Q: The target is a bacterial YCII-related domain-containing protein: MMHAITLTYLRSEEEISAHLEAHKQWLMRGIKEGKILFAGPVDNHAGGFILMRGNDKPLIHAFLQEDPFIEHNIAEAVLLSFEPLLCAQGVPVAWADKAKFI

The starting antibody Fv, numbered sequentially along each chain, is: VH: QVQLVQSGAEVKKPGASVKVSCKASGYTFTSYLINWVRQAPRQGLEWMGMINPKNGVARYAQKFKDRVTMTRDTSTSTVYMELSSLRSEDTAVYYCARRPPIITPGSYTEYWGQGTLVTVSS VL: DIVMTQTPLSLSVTPGQPASISCRSSESLLRDLGSNALYWYLHKPGQPPQLLIYLASNRQSGVPDRFSGSGSGTDFTLKISRVEAEDVGVYYCMQSLRLPLTFGGGTKVEIK

Folding the sequences together gives this model.
């Protein structure tokens, strides 16, 4: 199961910058633990996007609450979960074990 | 079942302070934000600030920044809002409300305390 | 701060008739993936405020389907398809795009 998270900044660029390094460390921990697949800024730089993988939704929520941007009310998160059913060739099978590869 | 139970009504003189409590039950206290919202007589709803009970971090509306303090006690699952240097304009009903820190469409719910009337009169 | 403007200030509605409340924000509330940071509340006499609609168009669980929210960007509408006696109160919109969270001035709905 995949989880798409949008982060929308609630605070000024100065306050974002004050927590940015801690946020990056949280992202790197999520990547190393296999929870986060992709993370990056959105095109207009008003927030970020995170794609996560995991079947335990409470664990995903608990991990997200550890994000310094969420802990300090720097950003608001909207979470959308989905099950990949169609997948391009070249994606690791473990990411889309229920998908038809095309 | 989720409940937020607030402390009782208070009467204060101008210049005093008030500390309103909001005791949470029926959920994991540290997993949700608490907002504080007030309504003065014949006025609309006004956001005062929020606290994250997990770490105690609070954010305040600029109007209240110098007079409001929000704290929590995880051992009693209770949040507090203290407003100092009270004026007659601070006469209002004060509400705590539980807000998810992560919005999940399809399962978003809010729970509100019953409200606490604070009357500031000379 | 984002200013929220509601119209009308009050409505007097015959039971069973529709009602419509408008909310306008001073800035767009549309997020990058198409959700709007807009909420609707009902404040009934003697009760705390209750959430009706989140993200402009989603009903909170337990809210009757006669309530619907629509709109995007700066202009939003709450509709009640058939007003009932228990719908009496003051309706507020609120934005959560940026802190401070801000409410509209309210719309009082009452029965004729």
């Amino acid at each position: 199961m995949m989880h798409a998270i949008t982060l929308t900044y609630l605070r000024s660029e100065e306050e974002i910058s004050a927590h940015l390094e801690a946020h990056k460390q949280w992202l790197m921990r999520g990547i190393k633990e296999g929870k986060i697949l992709f993370a990056g800024p959105v095109d207009n730089h008003a927030g970020g996007f995170i794609l996560m993988r995991g079947n335990d939704k409470p664990l995903i929520h608990a991990f997200l609450q550890e994000d310094p941007f969420i802990e300090h009310n720097i950003a608001e998160a909207v979470l959308l979960s989905f099950e990949p059913l169609l997948c391009a060739q070249g994606v690791p099978v473990a990411w889309a074990d229920k998908a038809k590869f095309i | 079942q989720v409940q937020l139970v607030q402390s009782g009504a208070e009467v204060k003189k101008p210049g005093a302070s008030v500390k309103v409590s909001c005791k949470a039950s029926g959920y994991t206290f540290t997993s949700y934000l608490i907002n504080w919202v007030r309504q003065a007589p014949r006025q609309g709803l006004e956001w005062m600030g929020m606290i994250n009970p997990k770490n105690g971090v609070a954010r305040y509306a600029q109007k209240f920044k110098d007079r409001v303090t929000m704290t929590r006690d995880t051992s009693t699952s209770t949040v507090y809002m203290e407003l100092s240097s009270l004026r007659s304009e601070d006469t209002a009903v004060y509400y705590c409300a539980r807000r998810p820190p992560i919005i999940t469409p399809g399962s978003y719910t809010e729970y509100w305390g019953q409200g606490t009337l604070v009357t500031v009169s000379s | 701060d984002i200013v929220m403007t509601q119209t009308p200030l009050s409505l007097s509605v015959t039971p069973g008739q529709p009602a419509s409340i408008s909310c306008r924000s001073s800035e767009s509330l549309l997020r990058d993936l198409g959700s709007n940071a807009l909420y609707w509340y009902l404040h009934k006499p003697g009760q705390p405020p209750q959430l009706l609609i989140y993200l402009a168009s989603n009903r909170q669980s337990g809210v009757p389907d006669r309530f619907s929210g629509s709109g995007s960007g700066t202009d939003f509408t709450l509709k009640i398809s058939r007003v009932e006696a228990e719908d009496v109160g003051v309706y507020y919109c609120m934005q959560s795009l940026r802190l401070p969270l801000t409410f509209g001035g309210g719309t009082k709905v009452e029965i004729k």

A: All structures and binding effects here are computed, not measured.

Q: Light-chain Arg31 rests against target Thr8 and forms a salt bridge with target Glu76. Is arginine 31 to serine favourable or unfavourable for binding?

A: Unfavourable, by prediction. No reliable pose emerges, but a short, neutral serine presumably cannot replace the charge pairing.

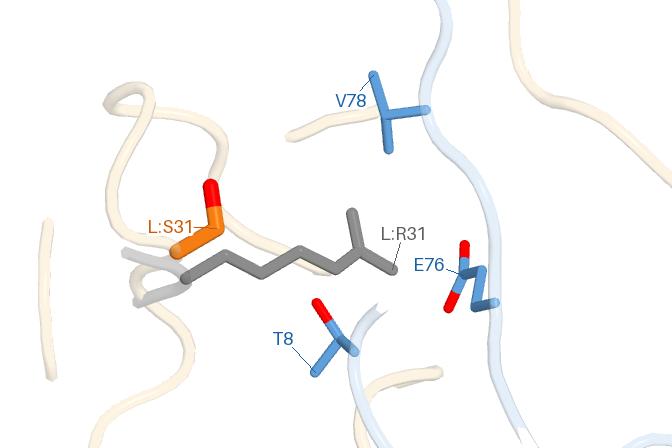
Light-chain arginine 31 to serine, with the old side chain gray, the new one orange, and target Thr8, Glu76 and Val78 blue. Throughout, dashed lines are the polar contacts of just the one model drawn; a bond that most other predictions lack is treated as absent in the text.

Q: Heavy-chain Asn52 hydrogen-bonds to the backbone of target Glu71. How does asparagine 52 to proline compare with the incumbent?

A: It is predicted to bind about equally, so the incumbent stays. Proline only grazes Glu71, while heavy-chain Lys54 loses its salt bridge there and heavy-chain Val57 leaves target His72. The contacts don't explain this tolerance.

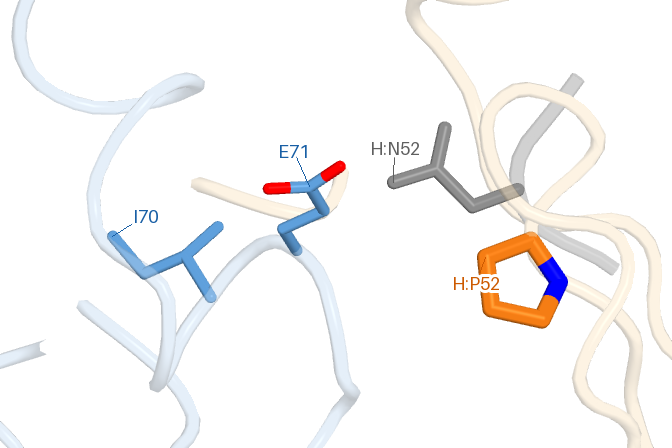
Heavy-chain asparagine 52 to proline, with target Ile70 and Glu71.

Q: Heavy-chain Tyr32 grazes target Gln65. Heavy-chain Arg59 pairs with target Glu15, contacts target His72 and Asn73, and lies near the target's like-charged Arg11. Is tyrosine 32 to arginine with arginine 59 to lysine bad news?

A: Yes, very bad news for predicted binding, with no dependable pose. Lysine keeps the charge but may miss arginine's hydrogen bonding, though either substitution could be responsible.

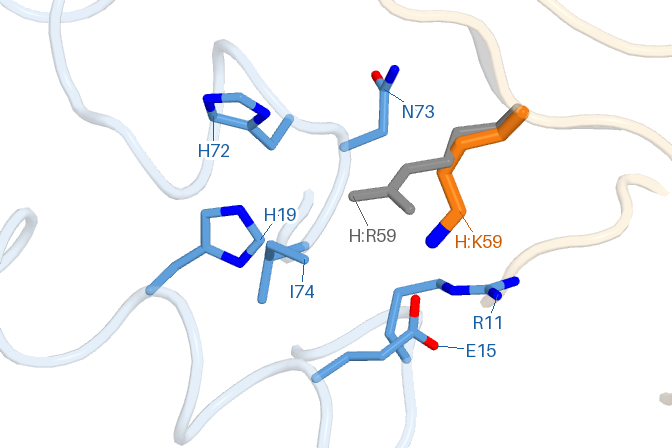
Heavy-chain arginine 59 to lysine, overlaid on the earlier pose, with target Arg11, Glu15, His72 and Asn73.

Q: Heavy-chain Thr104 brushes target His61 and Leu79, and light-chain Ser96 hydrogen-bonds to target Glu76. Would threonine 104 to asparagine with serine 96 to glycine give a worse binder or a better one?

A: A far worse one, as computed, and the pose is uncertain. Losing the serine hydroxyl may matter, but the two effects cannot be separated.

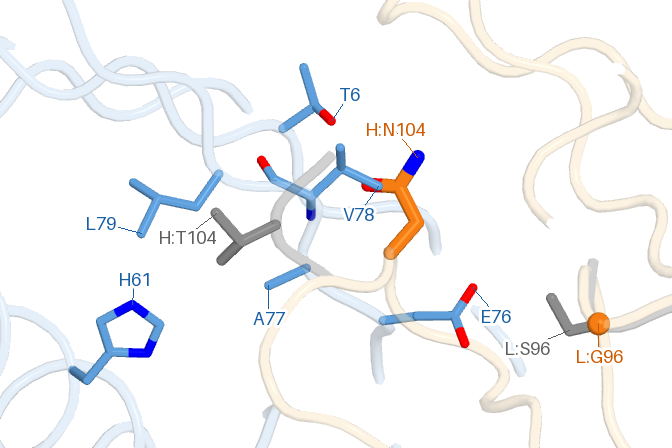
Heavy-chain threonine 104 to asparagine and light-chain serine 96 to glycine, overlaid on the earlier pose, with target His61, Glu76 and Leu79.

Q: Heavy-chain Pro100, in CDR-H3, has no stable target contact. Is proline 100 to aspartate an upgrade?

A: Yes, a predicted upgrade, and it becomes the incumbent. Aspartate hydrogen-bonds to target His61, probably anchoring the loop to that helix. Heavy-chain Pro101 shifts from target Gln65 to Ile70 and gains a backbone bond with target Ala77. Heavy-chain Ile102 picks up Gln65, while heavy-chain Ile103 releases target Val78.

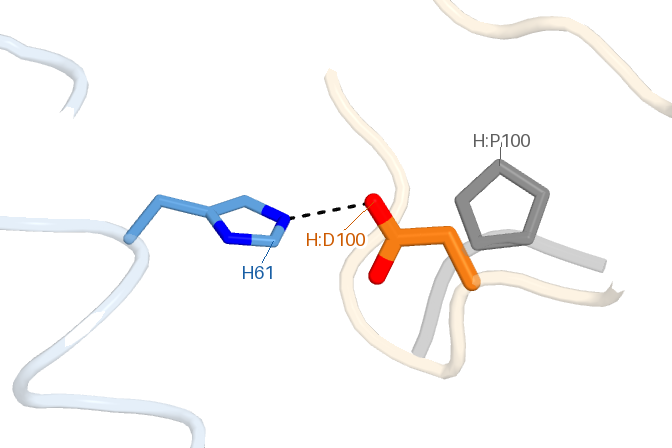
Heavy-chain proline 100 to aspartate, with target His61.

Q: Heavy-chain Asp100 now bonds to target His61. Should aspartate 100 to serine be considered a gain-of-binding variant?

A: No, it is expected to lose binding heavily, and no reliable pose emerges. Serine may be a poorer partner for histidine than a carboxylate is. Proline also lacks that bond yet gives a defined pose, so this is only a partial explanation.

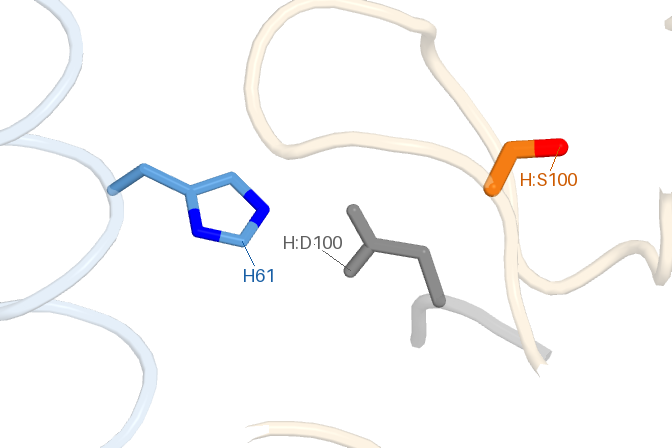
Heavy-chain aspartate 100 to serine, overlaid on the earlier pose, with target His61.

Q: Light-chain Asp32, in CDR-L1, lies against target Val42 and hydrogen-bonds to target Asn44. Is aspartate 32 to alanine favourable or unfavourable?

A: Favourable in the prediction, and it is carried forward. Alanine gives up the hydrogen bond but still meets Val42, which plausibly prefers a methyl group to a nearby charge.

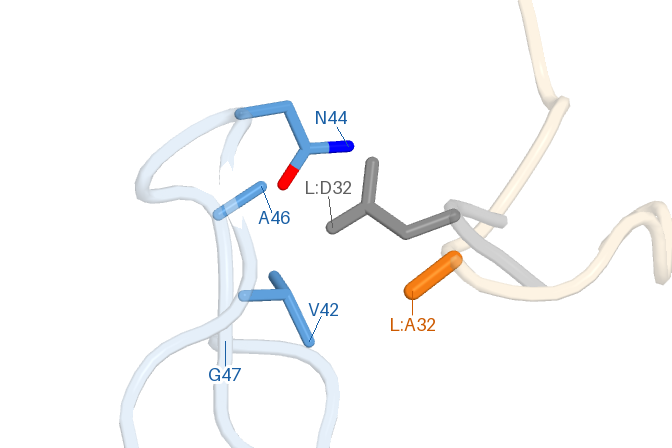
Light-chain aspartate 32 to alanine, with target Val42 and Asn44.

Q: Heavy-chain Arg59 pairs with target Glu15, and heavy-chain Ile102 nestles among target His61, Leu64, Gln65, Ala77 and Leu79. How does arginine 59 to tyrosine with isoleucine 102 to tyrosine compare with the incumbent?

A: It is predicted to bind far more weakly, without a trustworthy pose. Removing the charge, crowding the pocket, or both could explain it.

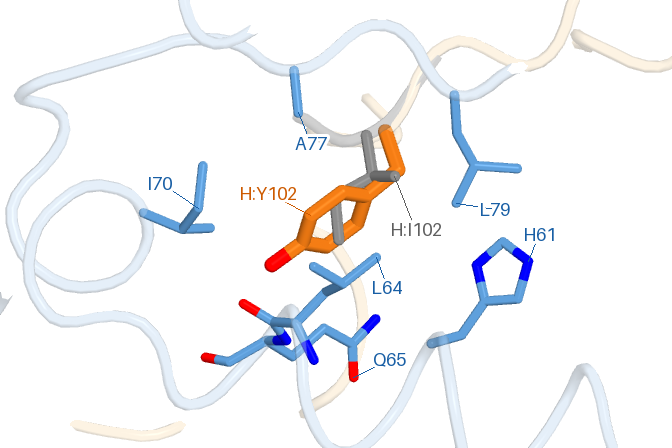
Heavy-chain isoleucine 102 to tyrosine, with target His61, Leu64 and Leu79.

Q: Heavy-chain Ile102 occupies that pocket, while heavy-chain Ser107 makes no lasting contact. Is isoleucine 102 to valine with serine 107 to threonine bad news?

A: Yes, modelled binding weakens. Valine loses target Gln65, and threonine still has no steady partner. Poorer pocket filling is a likely cause, though it is not isolated.

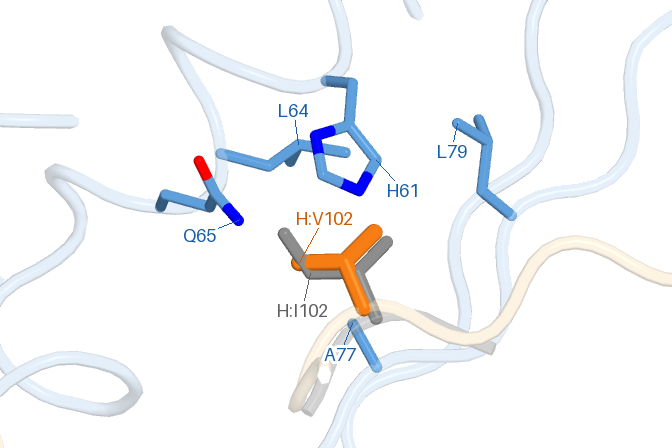
Heavy-chain isoleucine 102 to valine, with target Leu64, Gln65 and Leu79.

Q: Heavy-chain Lys54 forms a salt bridge with target Glu71. Heavy-chain Pro101 touches target Ile70 and shares a backbone bond with target Ala77. Would lysine 54 to asparagine with proline 101 to methionine be better or worse?

A: Much worse, by prediction. Asparagine makes only a hydrogen bond to Glu71, and methionine keeps the backbone bond but trades Ile70 for target Glu76. Heavy-chain Asn55 loses its bond to Glu71, and heavy-chain Arg59 leaves target Asn73. Lost charge pairing and a looser CDR-H3 may both contribute.

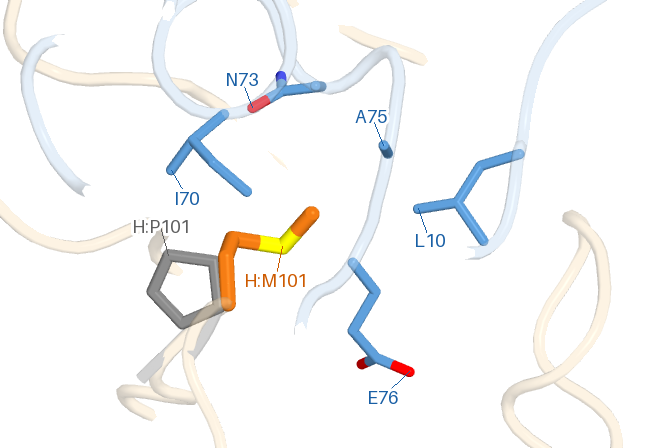
Heavy-chain proline 101 to methionine, with target Ile70, Asn73 and Glu76.

Q: Heavy-chain Ser31 makes a backbone hydrogen bond to target Gln65, which also lines the pocket around heavy-chain Ile102. Does serine 31 to phenylalanine with isoleucine 102 to phenylalanine gain binding?

A: No, computed binding falls sharply and the pose is unresolved. Either ring might be too bulky for its site.

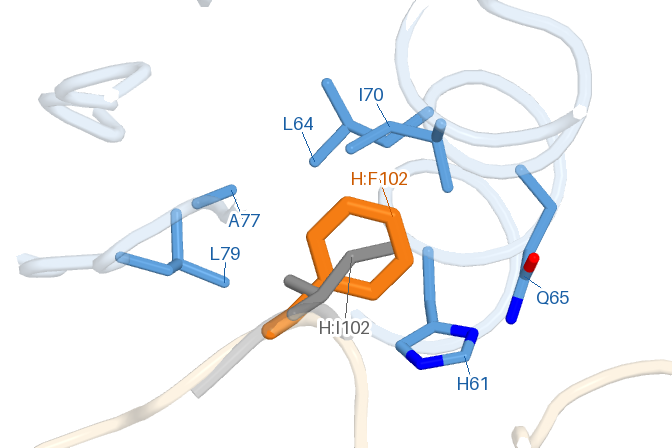
Heavy-chain isoleucine 102 to phenylalanine, with target Leu64, Gln65 and Leu79.

Q: Light-chain Leu101, in CDR-L3, has no consistent target contact. Is leucine 101 to phenylalanine favourable or unfavourable?

A: Neither; it looks neutral in the prediction, and the incumbent stays. The ring only skims target Leu10 and Glu76, probably too lightly to matter.

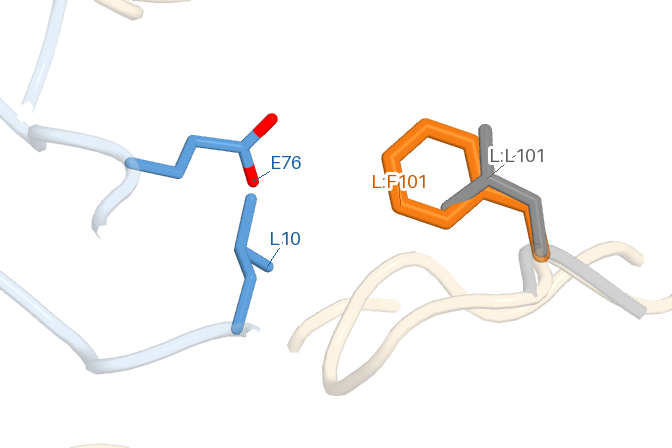
Light-chain leucine 101 to phenylalanine, with target Leu10 and Glu76.

Q: Heavy-chain Tyr32 now has no stable contact, while heavy-chain Ile102 spans the target's helix and strand. How does tyrosine 32 to proline with isoleucine 102 to leucine compare with the incumbent?

A: It is expected to bind more weakly. Leucine gains target Ile70 but loses Ala77 and Leu79 on the strand, although heavy-chain Ile103 regains target Val78. Proline makes no steady contact, and neighbouring heavy-chain Ser31 loses its bond to target Gln65. Altered branching or a distorted CDR-H1 could be responsible.

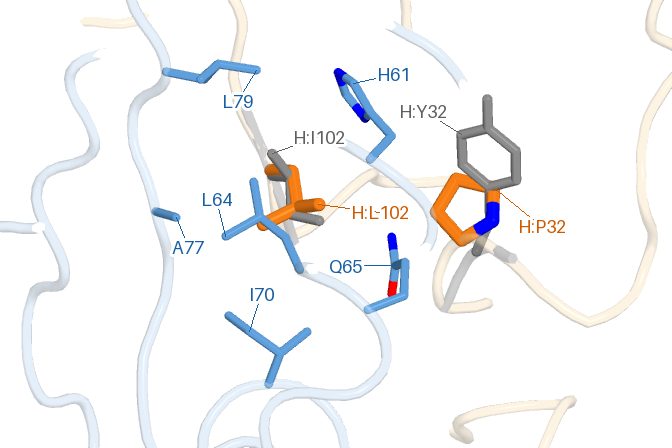
Heavy-chain isoleucine 102 to leucine and tyrosine 32 to proline, with target Gln65, Ile70, Ala77 and Leu79.

Q: Light-chain Ser35 just reaches target Val78, and light-chain Leu101 has no steady partner. Is serine 35 to isoleucine with leucine 101 to phenylalanine bad news?

A: No, it is good news for predicted binding, and both substitutions are kept. Isoleucine settles against Val78, while phenylalanine again skims target Leu10 and Glu76. Since phenylalanine alone looks neutral, the gain probably comes from isoleucine covering a hydrophobic part of the strand.

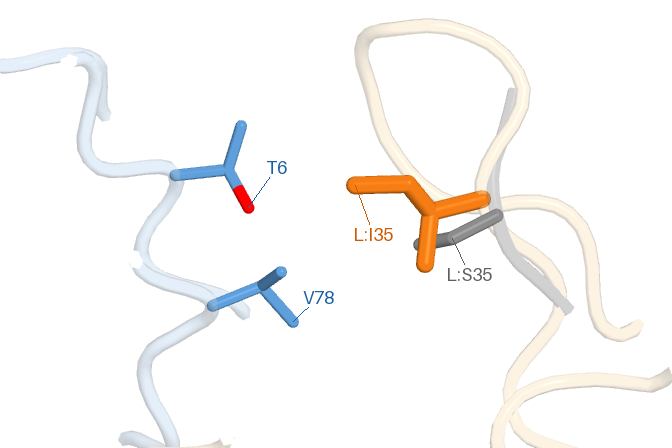
Light-chain serine 35 to isoleucine, with target Thr6 and Val78.

Q: Heavy-chain Leu33 grazes target Asn73, and light-chain Ala37 has no lasting contact. Would leucine 33 to isoleucine with alanine 37 to leucine be better or worse?

A: Better, as modelled, making this the incumbent. Isoleucine still only grazes Asn73, but the new leucine reaches target Thr8. Light-chain Arg31 moves from Thr8 and the target's Glu76 backbone to target Asp43, and light-chain Ala32 renews contact with target Val42. Added packing on the sheet may explain the gain, though neither substitution is tested alone.

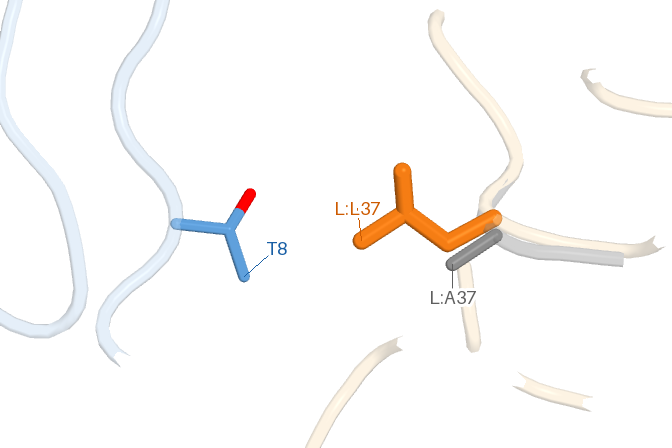
Light-chain alanine 37 to leucine, with target Thr8.

Q: Heavy-chain Lys54 pairs with target Glu71, and light-chain Ile35 covers target Thr6 and Val78. Is lysine 54 to arginine with isoleucine 35 to leucine an upgrade?

A: No, more of a predicted sidegrade, so neither is kept. Arginine touches Glu71 without the salt bridge, and leucine retains both contacts. Similar chemistry at each site probably limits the effect.

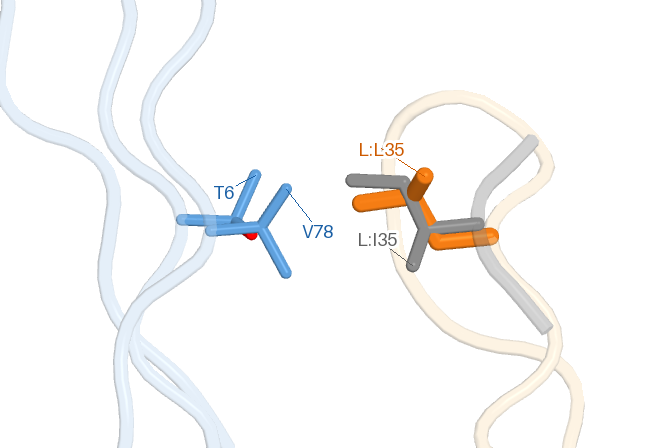
Light-chain isoleucine 35 to leucine, with target Thr6 and Val78.

Q: Light-chain Leu33 sits against target Thr6, Phe49 and Leu80. Light-chain Leu99 contacts target Leu10 and Arg11, sharing a backbone bond with Leu10. Does leucine 33 to tyrosine with leucine 99 to aspartate gain binding?

A: No, a large loss is predicted. Tyrosine keeps Thr6 but exchanges Phe49 and Leu80 for target Val42 and a bond to the target's Gly48 backbone. Aspartate forms a salt bridge with Arg11 but abandons Leu10. Heavy-chain Asn55 and Arg59 also lose their polar bonds to the target. The new polar contacts apparently cannot repay these losses.

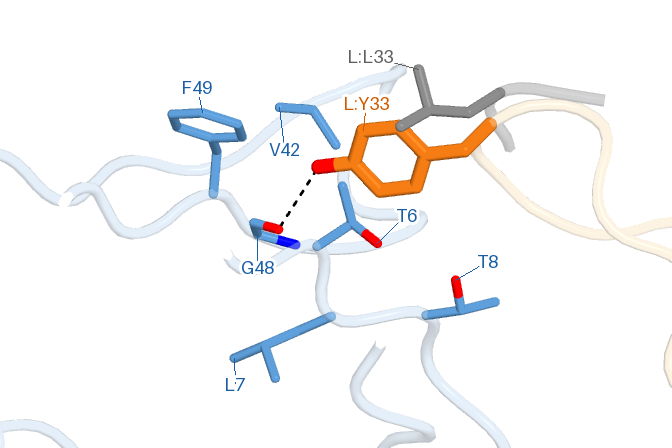
Light-chain leucine 33 to tyrosine, with the old binder overlaid on the new pose, beside target Thr6, Val42, Gly48 and Phe49.

Q: Heavy-chain Arg99 forms a salt bridge with target Glu76, and heavy-chain Ile102 fills its pocket, now including target Ile70. Is arginine 99 to leucine with isoleucine 102 to tyrosine favourable or unfavourable?

A: Strongly unfavourable in the prediction, with no credible pose. Glu76 would lose a charge partner and the ring may overfill the pocket, but their shares are unknown.

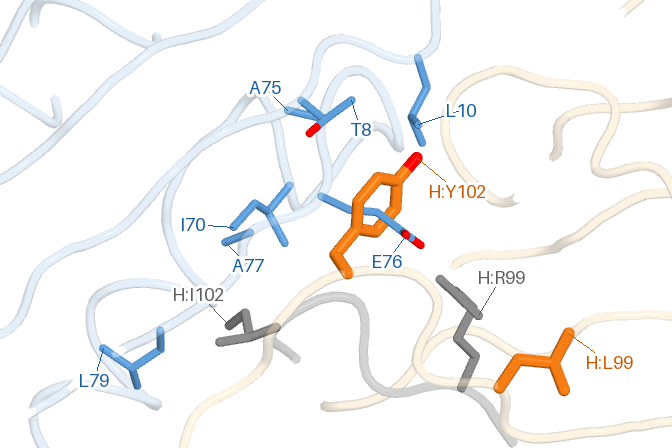
Heavy-chain isoleucine 102 to tyrosine and arginine 99 to leucine, overlaid on the earlier pose, with target Ile70, Glu76 and Leu79.

Q: Which design is best overall?

A: It carries heavy-chain Ile33 and Asp100 with light-chain Ala32, Ile35, Leu37 and Phe101. It is predicted to bind far better than the start, with a confidently modelled interface.

Its sequence is: VH: QVQLVQSGAEVKKPGASVKVSCKASGYTFTSYIINWVRQAPRQGLEWMGMINPKNGVARYAQKFKDRVTMTRDTSTSTVYMELSSLRSEDTAVYYCARRDPIITPGSYTEYWGQGTLVTVSS VL: DIVMTQTPLSLSVTPGQPASISCRSSESLLRALGINLLYWYLHKPGQPPQLLIYLASNRQSGVPDRFSGSGSGTDFTLKISRVEAEDVGVYYCMQSLRLPFTFGGGTKVEIK

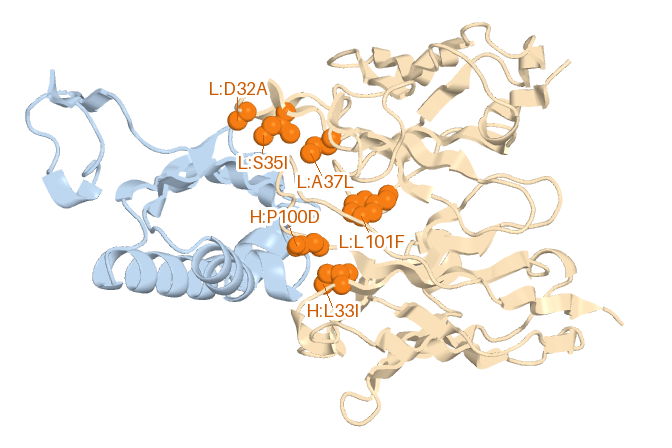
The final complex, with the target pale blue, the binder pale orange and side chains that differ from the start as orange spheres.

Q: What does this target want from a binder?

A: In the heavy chain, the predictions favour aspartate at 100 facing target His61, and isoleucine at 102 between helix and strand, flanked by backbone bonds to target Ala77 and Leu79. The best design also keeps heavy-chain Lys54, Arg59 and Arg99 opposite target Glu71, Glu15 and Glu76 respectively, though none is tested alone.

In the light chain, they favour arginine at 31 near the target's acidic residues, with nonpolar side chains nearby: alanine at 32 on target Val42, and leucine or isoleucine at 33, 35 and 37 across the sheet. Light-chain Leu99 holds the target's loop at Leu10.

They disfavour serine at heavy-chain 100 or light-chain 31, and the paired polar replacement of light-chain Leu33 and Leu99. Every variant replacing heavy-chain Ile102 is also predicted to bind more weakly, most of all with aromatic rings, although each carries a second substitution.